Side-chain swaps in a minibinder against a HEAT repeat protein

The target is a HEAT repeat domain-containing protein from Bacillota.

Target sequence, possibly a single domain of the protein: MELIQEYLSLVTDVVFPKEFSEKAYFADFSKEHNRKVTRMRKIAAEIEQKYPELKSEFCKMLSHENAGVRIWVAHHVLEVMNCDKSYRKAALKEIRNQARTDKTANGFGEKVWLKEWYKSHPKDRWI

Starting binder sequence: MTKEELLEKLFETAKEFFETTFSGGGQSGEVPERIVELAKELKKEFSKESKEELKELKEEVENMPESEQKEYALAFLPYYKHVLEN

Co-folded model of the target and the binder:
Amino acid sequence: MELIQEYLSLVTDVVFPKEFSEKAYFADFSKEHNRKVTRMRKIAAEIEQKYPELKSEFCKMLSHENAGVRIWVAHHVLEVMNCDKSYRKAALKEIRNQARTDKTANGFGEKVWLKEWYKSHPKDRWI
Amino acid sequence: MTKEELLEKLFETAKEFFETTFSGGGQSGEVPERIVELAKELKKEFSKESKEELKELKEEVENMPESEQKEYALAFLPYYKHVLEN
């Protein structure tokens, strides 16, 4: 319960508003950003390793109203956790959807991520 | 720096950024220090160019044939929008 609330707090802080992308350059924000992202990844790993009863609630955030929350959760489901195939399929679908529809740098980044992901996970193209 | 050299640096920086450091690209969404240094170098080069030259560069990127190279460049330019437009 507390881990999921902490993850939500962190992800809302790292969701990248458009006006900040115009002023953001990597030196000014990279340390703070990287600290938050590292903690988010650690939270996902702790849920997988120590609190498997929380995995379903974590994966339900794939349906969160905020696209920034959905995309970060989707990446951690695929990269850090060993979730059921239905959740993995939902996570990959979210990444594909944002790669196709988000015309900003974030959407382009998801396209690049998919290309690299399929090189190391070729069977995921079919799910 | 020539316009061609600046375009090349833009493409190389954008490619390195998106292929190695973008959110969830196997890297936890962290921005490695090397990429921070490349972006600083690119910003420094943009700051040396006149406003008119930067406008021409942006137009050249926008008018490129459809390609992954164009997509990398377009996706990365907004990080320096203020420099490019002022």
């Amino acid at each position: 319960m507390e881990l999921i609330q902490e993850y939500l707090s962190l992800v809302t802080d790292v969701v990248f508003p458009k006006e900040f992308s115009e002023k953001a350059y990597f030196a000014d924000f990279s340390k703070e950003h990287n600290r938050k992202v590292t903690r988010m990844r650690k939270i996902a790993a702790e849920i997988e390793q120590k609190y498997p009863e929380l995995k379903s609630e974590f994966c339900k955030m794939l349906s969160h109203e905020n696209a920034g929350v959905r995309i970060w959760v989707a990446h951690h489901v695929l990269e850090v956790m060993n979730c059921d195939k239905s959740y993995r399929k939902a996570a990959l679908k979210e990444i594909r959807n944002q790669a196709r529809t988000d015309k900003t740098a974030n959407g382009f980044g998801e396209k690049v991520w998919l290309k690299e992901w399929y090189k190391s996970h070729p069977k995921d193209r079919w799910i | 720096m020539t316009k061609e050299e600046l375009l090349e640096k833009l493409f190389e920086t954008a490619k390195e950024f998106f292929e190695t450091t973008f959110s969830g690209g196997g890297q936890s969404g962290e921005v490695p220090e090397r990429i921070v240094e490349l972006a600083k170098e690119l910003k420094k080069e943009f700051s040396k160019e006149s406003k008119e030259e930067l406008k021409e560069l942006k137009e050249e990127v926008e008018n490129m044939p459809e390609s992954e190279q164009k997509e990398y460049a377009l996706a990365f330019l907004p990080y320096y929008k203020h420099v490019l437009e002022n």

Every structure and binding outcome described here is predicted by computation, and none has been measured.

1. S28F replaces a binder loop serine that only grazes target Val37, Arg41, Trp72 and Glu79. For this variant, binding to the target probably improves over the starting design. Phe28 rests against target Trp72 and His75, while binder Tyr79 gains contact with target Tyr25 and a hydrogen bond to target Asn106. The new ring likely covers an aromatic patch that serine is too small to use. This variant becomes the reference, the best design so far and the base for further swaps.

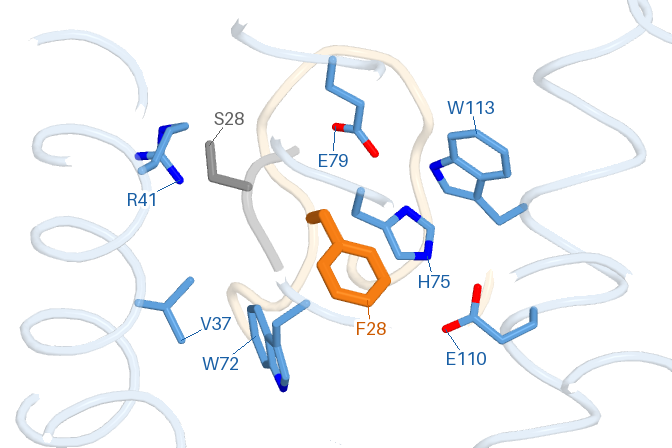
S28F near target Trp72 and His75, with the old side chain in gray, the new one in orange and target residues in blue. In every panel, a dashed line is a polar contact in that particular model; only those that persist from model to model count as bonds in the text.

2. V31I enlarges a binder loop residue whose backbone hydrogen-bonds to target Asn34. Compared with the reference, the swap is predicted to reduce affinity sharply. The binder can no longer be placed reliably, so there are no new contacts to read. Isoleucine adds just one carbon, which suggests that there is little spare room at this point in the loop. Val31 stays.

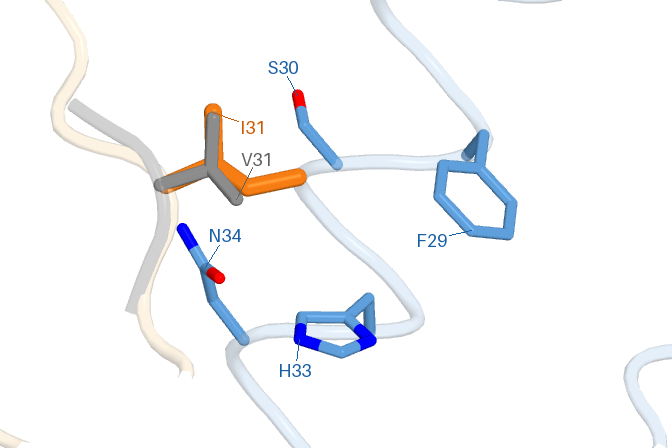
V31I beside target Phe29, Ser30, His33 and Asn34.

3. G24L puts a side chain on a binder loop glycine that lightly brushes target Glu79, Trp113 and Trp117. The takeaway from the prediction is that binding deteriorates. Leu24 lies against all of those residues and target Glu116, to which it also makes a backbone hydrogen bond. Binder Tyr79 picks up target Glu22, and binder His82 loses target Tyr25. The added contacts do not explain the decline, though the loop may need the backbone freedom of glycine. The swap is dropped.

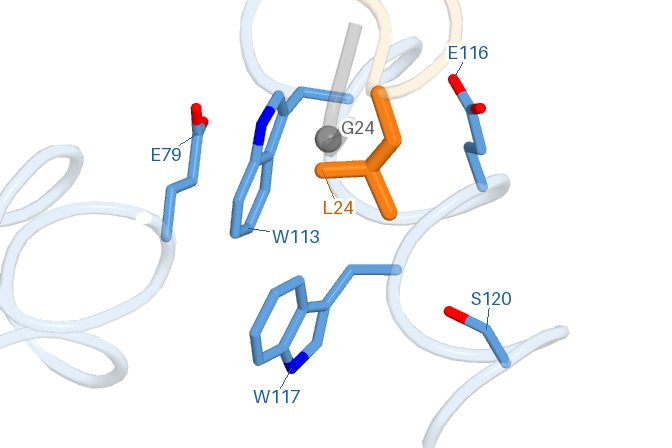
G24L with target Glu79, Trp113, Glu116 and Trp117.

4. S23F, Y72L and Y79F come together. Binder Ser23, in the loop, skims target Glu79 and Trp113. On binder helix 4, Tyr72 leans on target Phe108 and Val112, while Tyr79 meets target Phe16, Tyr25 and Ala105 and hydrogen-bonds to target Asn106. My guess from the prediction is that this set greatly weakens binding. No dependable complex emerges. A bulkier loop, the missing ring at 72 or the missing hydroxyl at 79 could each contribute, and none of the swaps is kept.

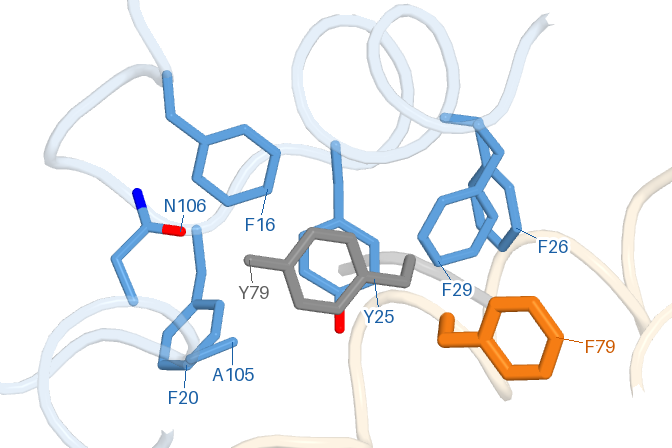
Y79F among target Phe16, Tyr25, Ala105 and Asn106.

5. F18W changes a ring on binder helix 1 that sits against target Ala105, Phe108 and Gly109. The binder with F18W is a far weaker predicted hit than the reference, and its position on the target becomes uncertain. The small target alanine and glycine probably form a shallow seat that fits phenylalanine but cannot take the larger indole. Phe18 is retained.

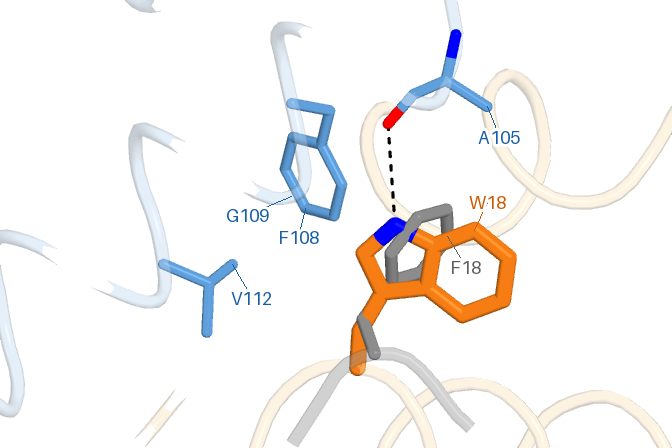
F18W facing target Ala105, Phe108, Gly109 and Val112.

6. G25S and E33Y alter a binder loop glycine with no consistent target contact and a helix 2 glutamate that just reaches target Lys31. The pair seems to diminish predicted affinity severely. No trustworthy binding arrangement is found, and the sparse original contacts do not explain why. An effect on the binder's own shape is possible, but it cannot be assigned to either swap. Both are discarded.

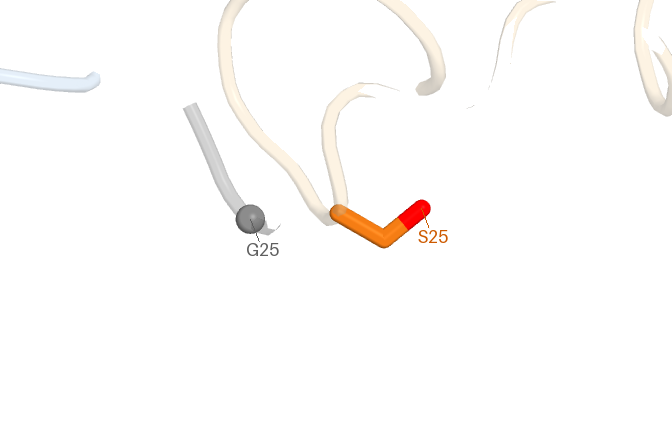
G25S, with the variant laid onto the earlier design's pose and no target residue close enough to draw.

7. S23K, E33Q and E71K all make the binder more positive. Ser23 has marginal contact with target Glu79 and Trp113, as Glu33 does with target Lys31, while Glu71 on helix 4 lies against target Phe108. For this variant, binding probably deteriorates a great deal. The complex is too uncertain to inspect. Nearby acidic target residues are apparently not enough to make this change in charge useful, although any of the swaps could be responsible. The reference stands.

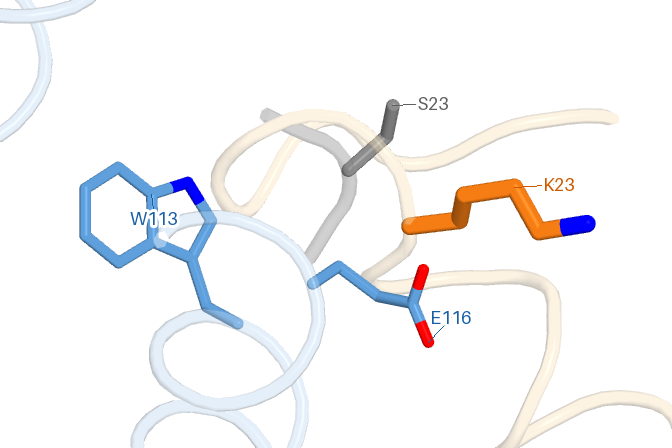
S23K near target Trp113 and Glu116.

8. V31L returns to the binder valine whose backbone bonds to target Asn34. Compared with the reference, it is predicted to reduce affinity substantially. The binder shifts, and Leu31 only brushes target Asn34, without the hydrogen bond. Binder Gly29 loses its backbone bond to target His33, and binder Phe18 and Tyr79 lose target Ala105 and Tyr25, respectively. Together with V31I, this suggests that a side chain larger than valine disturbs the loop's backbone bonding. Val31 stays.

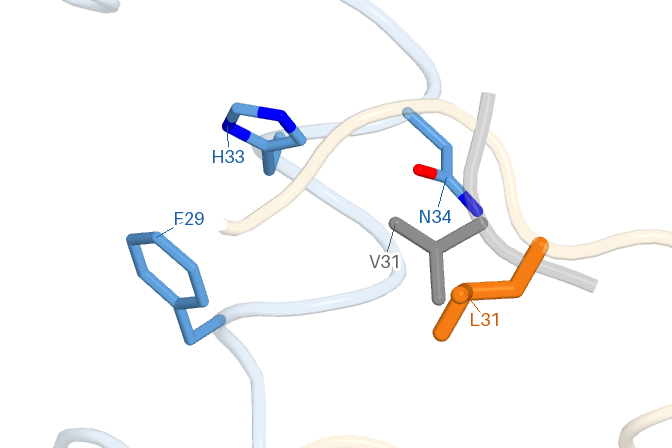
V31L beside target Phe29, His33 and Asn34.

9. Y72L, Y79F and H82R all fall on binder helix 4. Tyr72 contacts target Phe108 and Val112, Tyr79 contacts target Phe16, Tyr25, Ala105 and Asn106, and His82 rests on target Tyr25. Here the computed takeaway is that binding deteriorates badly, with no reliable placement of the binder. Variant 4 shares Y72L and Y79F, which casts suspicion on that pair without separating their effects. Nothing is carried forward.

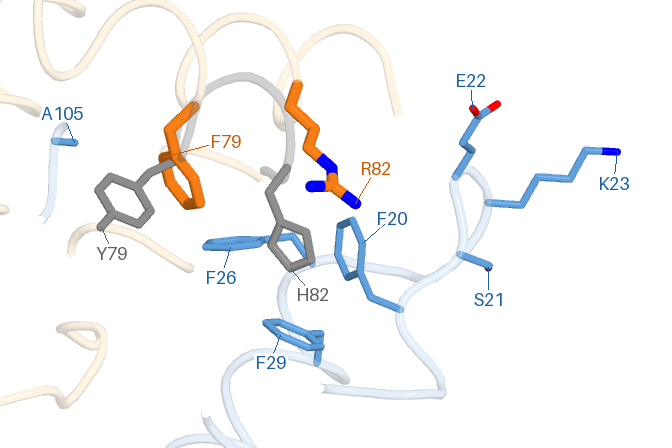
H82R and Y79F with target Phe20, Glu22, Phe26 and Ala105.

10. E71G, A75W and Y79Q also change helix 4. Binder Glu71 and Ala75 both touch target Phe108, and Ala75 reaches target Ala105 too. Binder Tyr79 lies among target Phe16, Tyr25 and Ala105 and bonds to target Asn106. My guess, going by the model, is that these swaps weaken binding drastically. The prediction settles on no convincing complex. Glycine may loosen the helix, and tryptophan may crowd a close approach to the target, but neither is tested alone. The reference is unchanged.

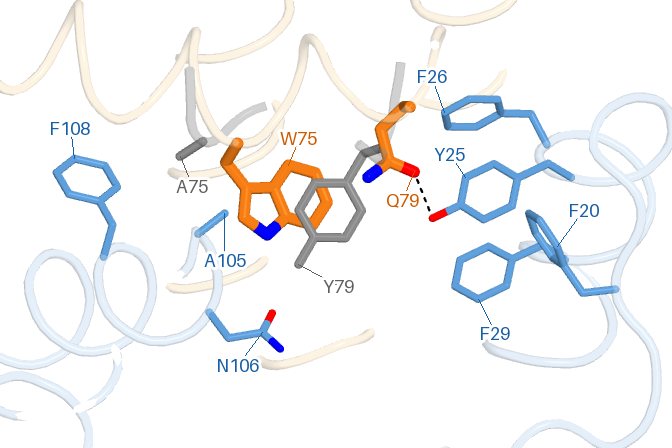
Y79Q and A75W near target Tyr25, Ala105, Asn106 and Phe108.

11. P78A removes a proline from binder helix 4 that has no lasting contact with the target. The binder with P78A is a predicted hit comparable to the reference. Ala78 is likewise uninvolved, though binder Val36 gains target Phe29 and binder Glu68 forms a salt bridge with target Lys115. Alanine generally suits a helix better than proline, but that appears to matter little here. Pro78 remains.

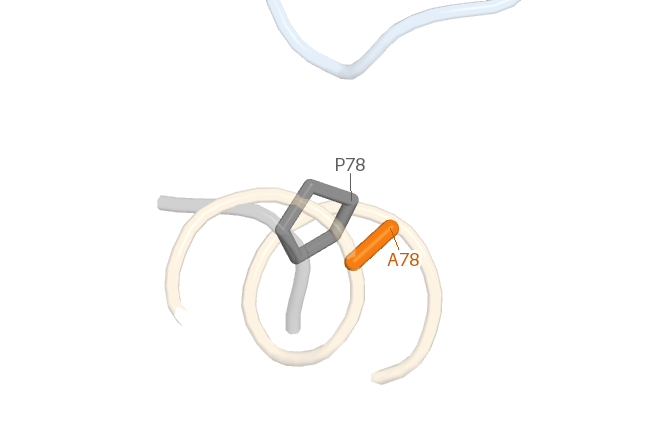
P78A, with the old binder laid onto the new pose and no target residue near enough to draw.

12. Q27N, E30K and Y79E span the binder loop and helix 4. Gln27 lies against target Arg41, and Glu30 touches target Asn34 and hydrogen-bonds to target Thr38. Tyr79 contacts target Phe16, Tyr25, Ala105 and Asn106. The combination seems to enhance predicted affinity, and the binder moves on the target. Asn27 has no regular partner, Lys30 lies along target Val37 and Thr38 and keeps the hydrogen bond, and binder Glu79 retains only target Tyr25. Binder Phe22 gains target Asn106, binder Glu68 pairs with target Lys115, and binder His82 leaves target Tyr25. The benefit may come from the overall repositioning, and no single swap can be credited. All three enter the reference.

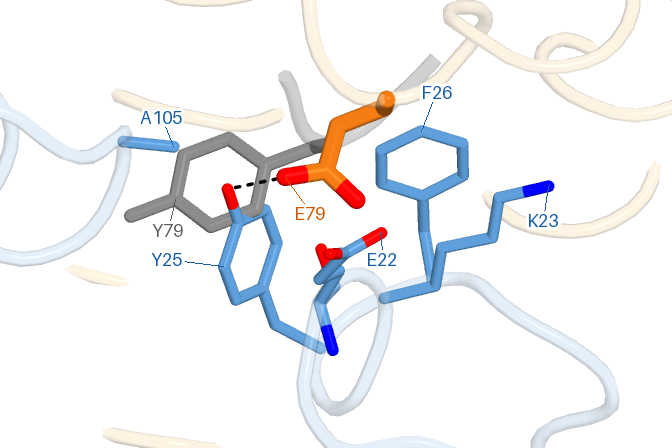
Y79E near target Glu22, Tyr25, Phe26 and Ala105, with the old binder laid onto the new pose.

13. K43L and E79L replace two charged binder residues. Lys43 on helix 2 makes no persistent target contact, and Glu79 touches target Tyr25. For this variant, binding probably improves. Leu79 nestles against target Lys18, Phe20 and Ala105, and its backbone hydrogen-bonds to that of Phe20. Binder Tyr80 also reaches target Phe20, and binder Val36 gains target Phe26. An uncharged residue at 79 plausibly suits this partly nonpolar site better than a carboxylate, although K43L may contribute indirectly. Both swaps join the reference.

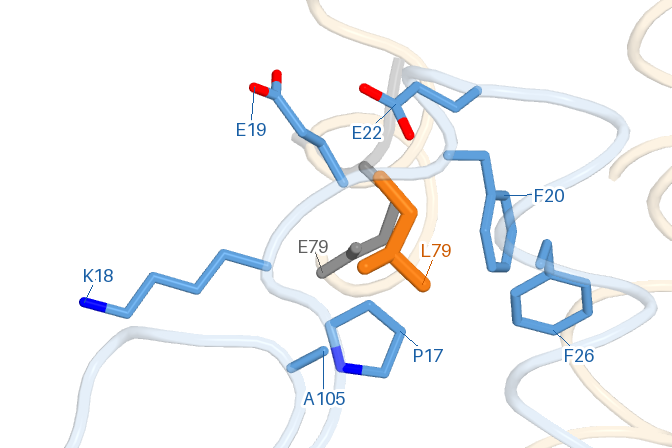
Binder E79L with target Lys18, Phe20, Phe26 and Ala105.

14. T21V, N27E and L79Q are made together. Thr21 on binder helix 1 touches target Phe16, Asn27 has no settled contact, and Leu79 meets target Lys18, Phe20 and Ala105. Compared with the reference, the set is predicted to roughly preserve affinity. Val21 keeps target Phe16, Glu27 reaches target Arg41, and Gln79 keeps target Phe20 and Ala105 along with the backbone bond. Binder Phe17 and Phe18 gain target Phe20 and Val112, respectively, and binder Ser23 makes a backbone bond to target Trp113. Meanwhile binder Lys30 loses target Val37, and binder Val36 loses target Phe26. Gains and losses may cancel, and the bond to target Phe20 evidently does not require leucine. The swaps are not adopted.

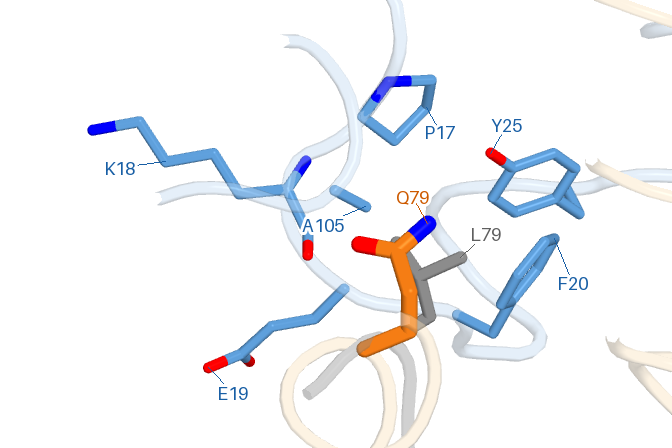
L79Q beside target Lys18, Phe20, Tyr25 and Ala105.

15. F28N, V31Q and Y72E make three binder positions more polar. Phe28 covers target Trp72 and His75, the Val31 backbone bonds to target Asn34, and Tyr72 rests on target Phe108 and Val112. The takeaway is that modelled binding deteriorates steeply. No clear docking arrangement remains. Removing two rings from aromatic partners and lengthening residue 31 are all plausible causes, which this variant cannot tell apart. The reference stays.

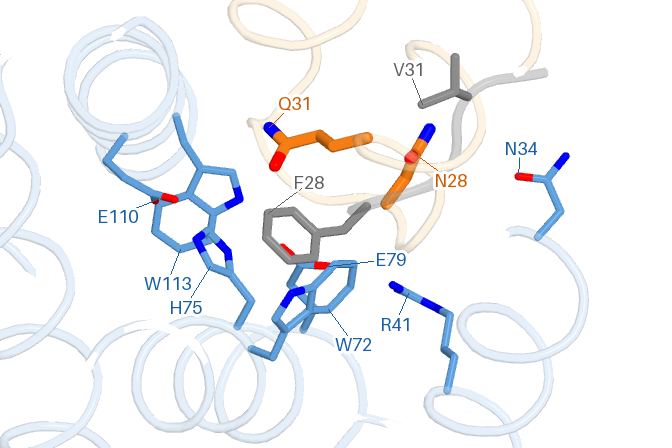
F28N and V31Q with target Asn34, Arg41, Trp72 and His75.

16. F18L and F28H replace two binder phenylalanines, the first set against target Ala105, Phe108 and Gly109, the second against target Trp72 and His75. My guess from the computation is that the pair weakens binding by a wide margin. The binder's placement is unreliable. Leucine lacks a flat ring and histidine is smaller and more polar than phenylalanine, so either might fit its patch poorly. Both phenylalanines are kept.

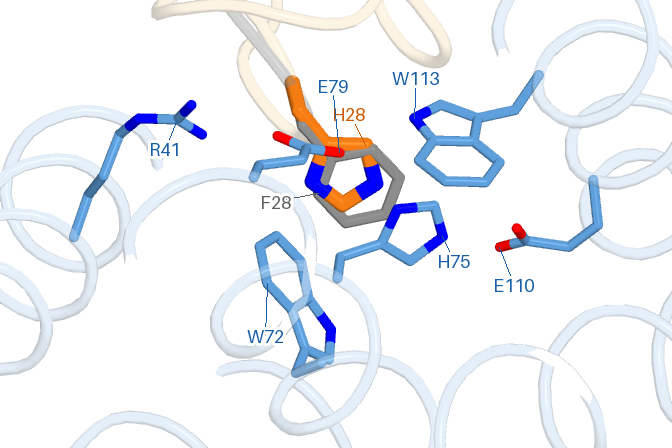
F28H near target Arg41, Trp72, His75 and Trp113.

17. Y72W enlarges the binder ring that lies on target Phe108 and Val112. The binder with Y72W is a much weaker predicted hit than the reference, with no credible complex to examine. Being aromatic is apparently not enough, and the site may depend on tyrosine's particular shape or its hydroxyl. That would also fit the variants carrying leucine or glutamate here. Tyr72 stays.

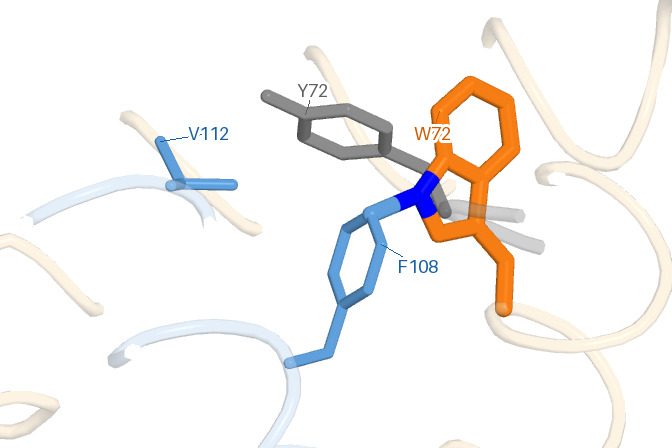
Y72W against target Phe108 and Val112.

The best design overall is variant 13, which differs from the start by Q27N, S28F, E30K, K43L and Y79L. It is predicted to bind far better than the starting design, and its interface is modelled with confidence.

Final binder sequence: MTKEELLEKLFETAKEFFETTFSGGGNFGKVPERIVELAKELLKEFSKESKEELKELKEEVENMPESEQKEYALAFLPLYKHVLEN

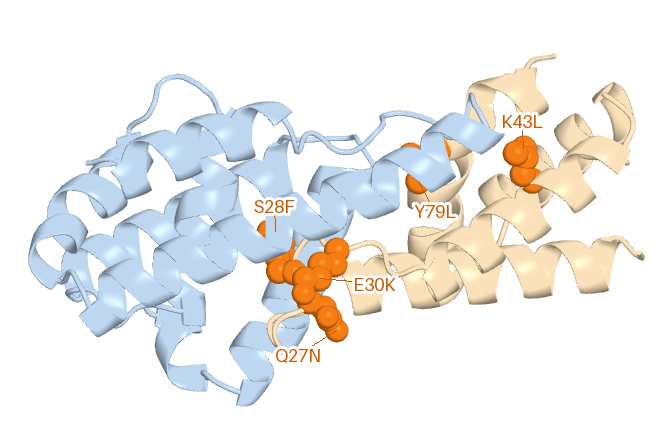
The whole final complex, with the target in pale blue, the binder in pale orange and the side chains that differ from the start as orange spheres.

The predictions favor a binder that meets this target with closely fitted aromatic rings. Binder Phe28 against target Trp72 and His75 is the only gain traced to a single swap. Binder Phe18 and Tyr72 lie on the target helix bearing Ala105, Phe108, Gly109 and Val112, supported by binder Glu71 and Ala75. Binder Phe22, never varied, covers target Asn106, Gly109 and Glu110.

In the binder loop, the predictions favor glycine at 24 and valine at 31, with the backbones of Gly29 and Val31 bonded to target His33 and Asn34, and Lys30 lying along target Val37 and Thr38. In the final pose, binder position 79 takes an uncharged residue, leucine or apparently glutamine, whose backbone bonds to target Phe20. Binder Ala39, Phe76, Tyr80 and His82 gather around that same target residue.

The clearest changes to avoid, according to the predictions, are tryptophan at binder position 18 or 72, isoleucine or leucine at 31, and leucine at 24. Replacing the rings at 18, 28 or 72 with smaller or more polar side chains also looks unfavorable, though that evidence comes only from combined swaps.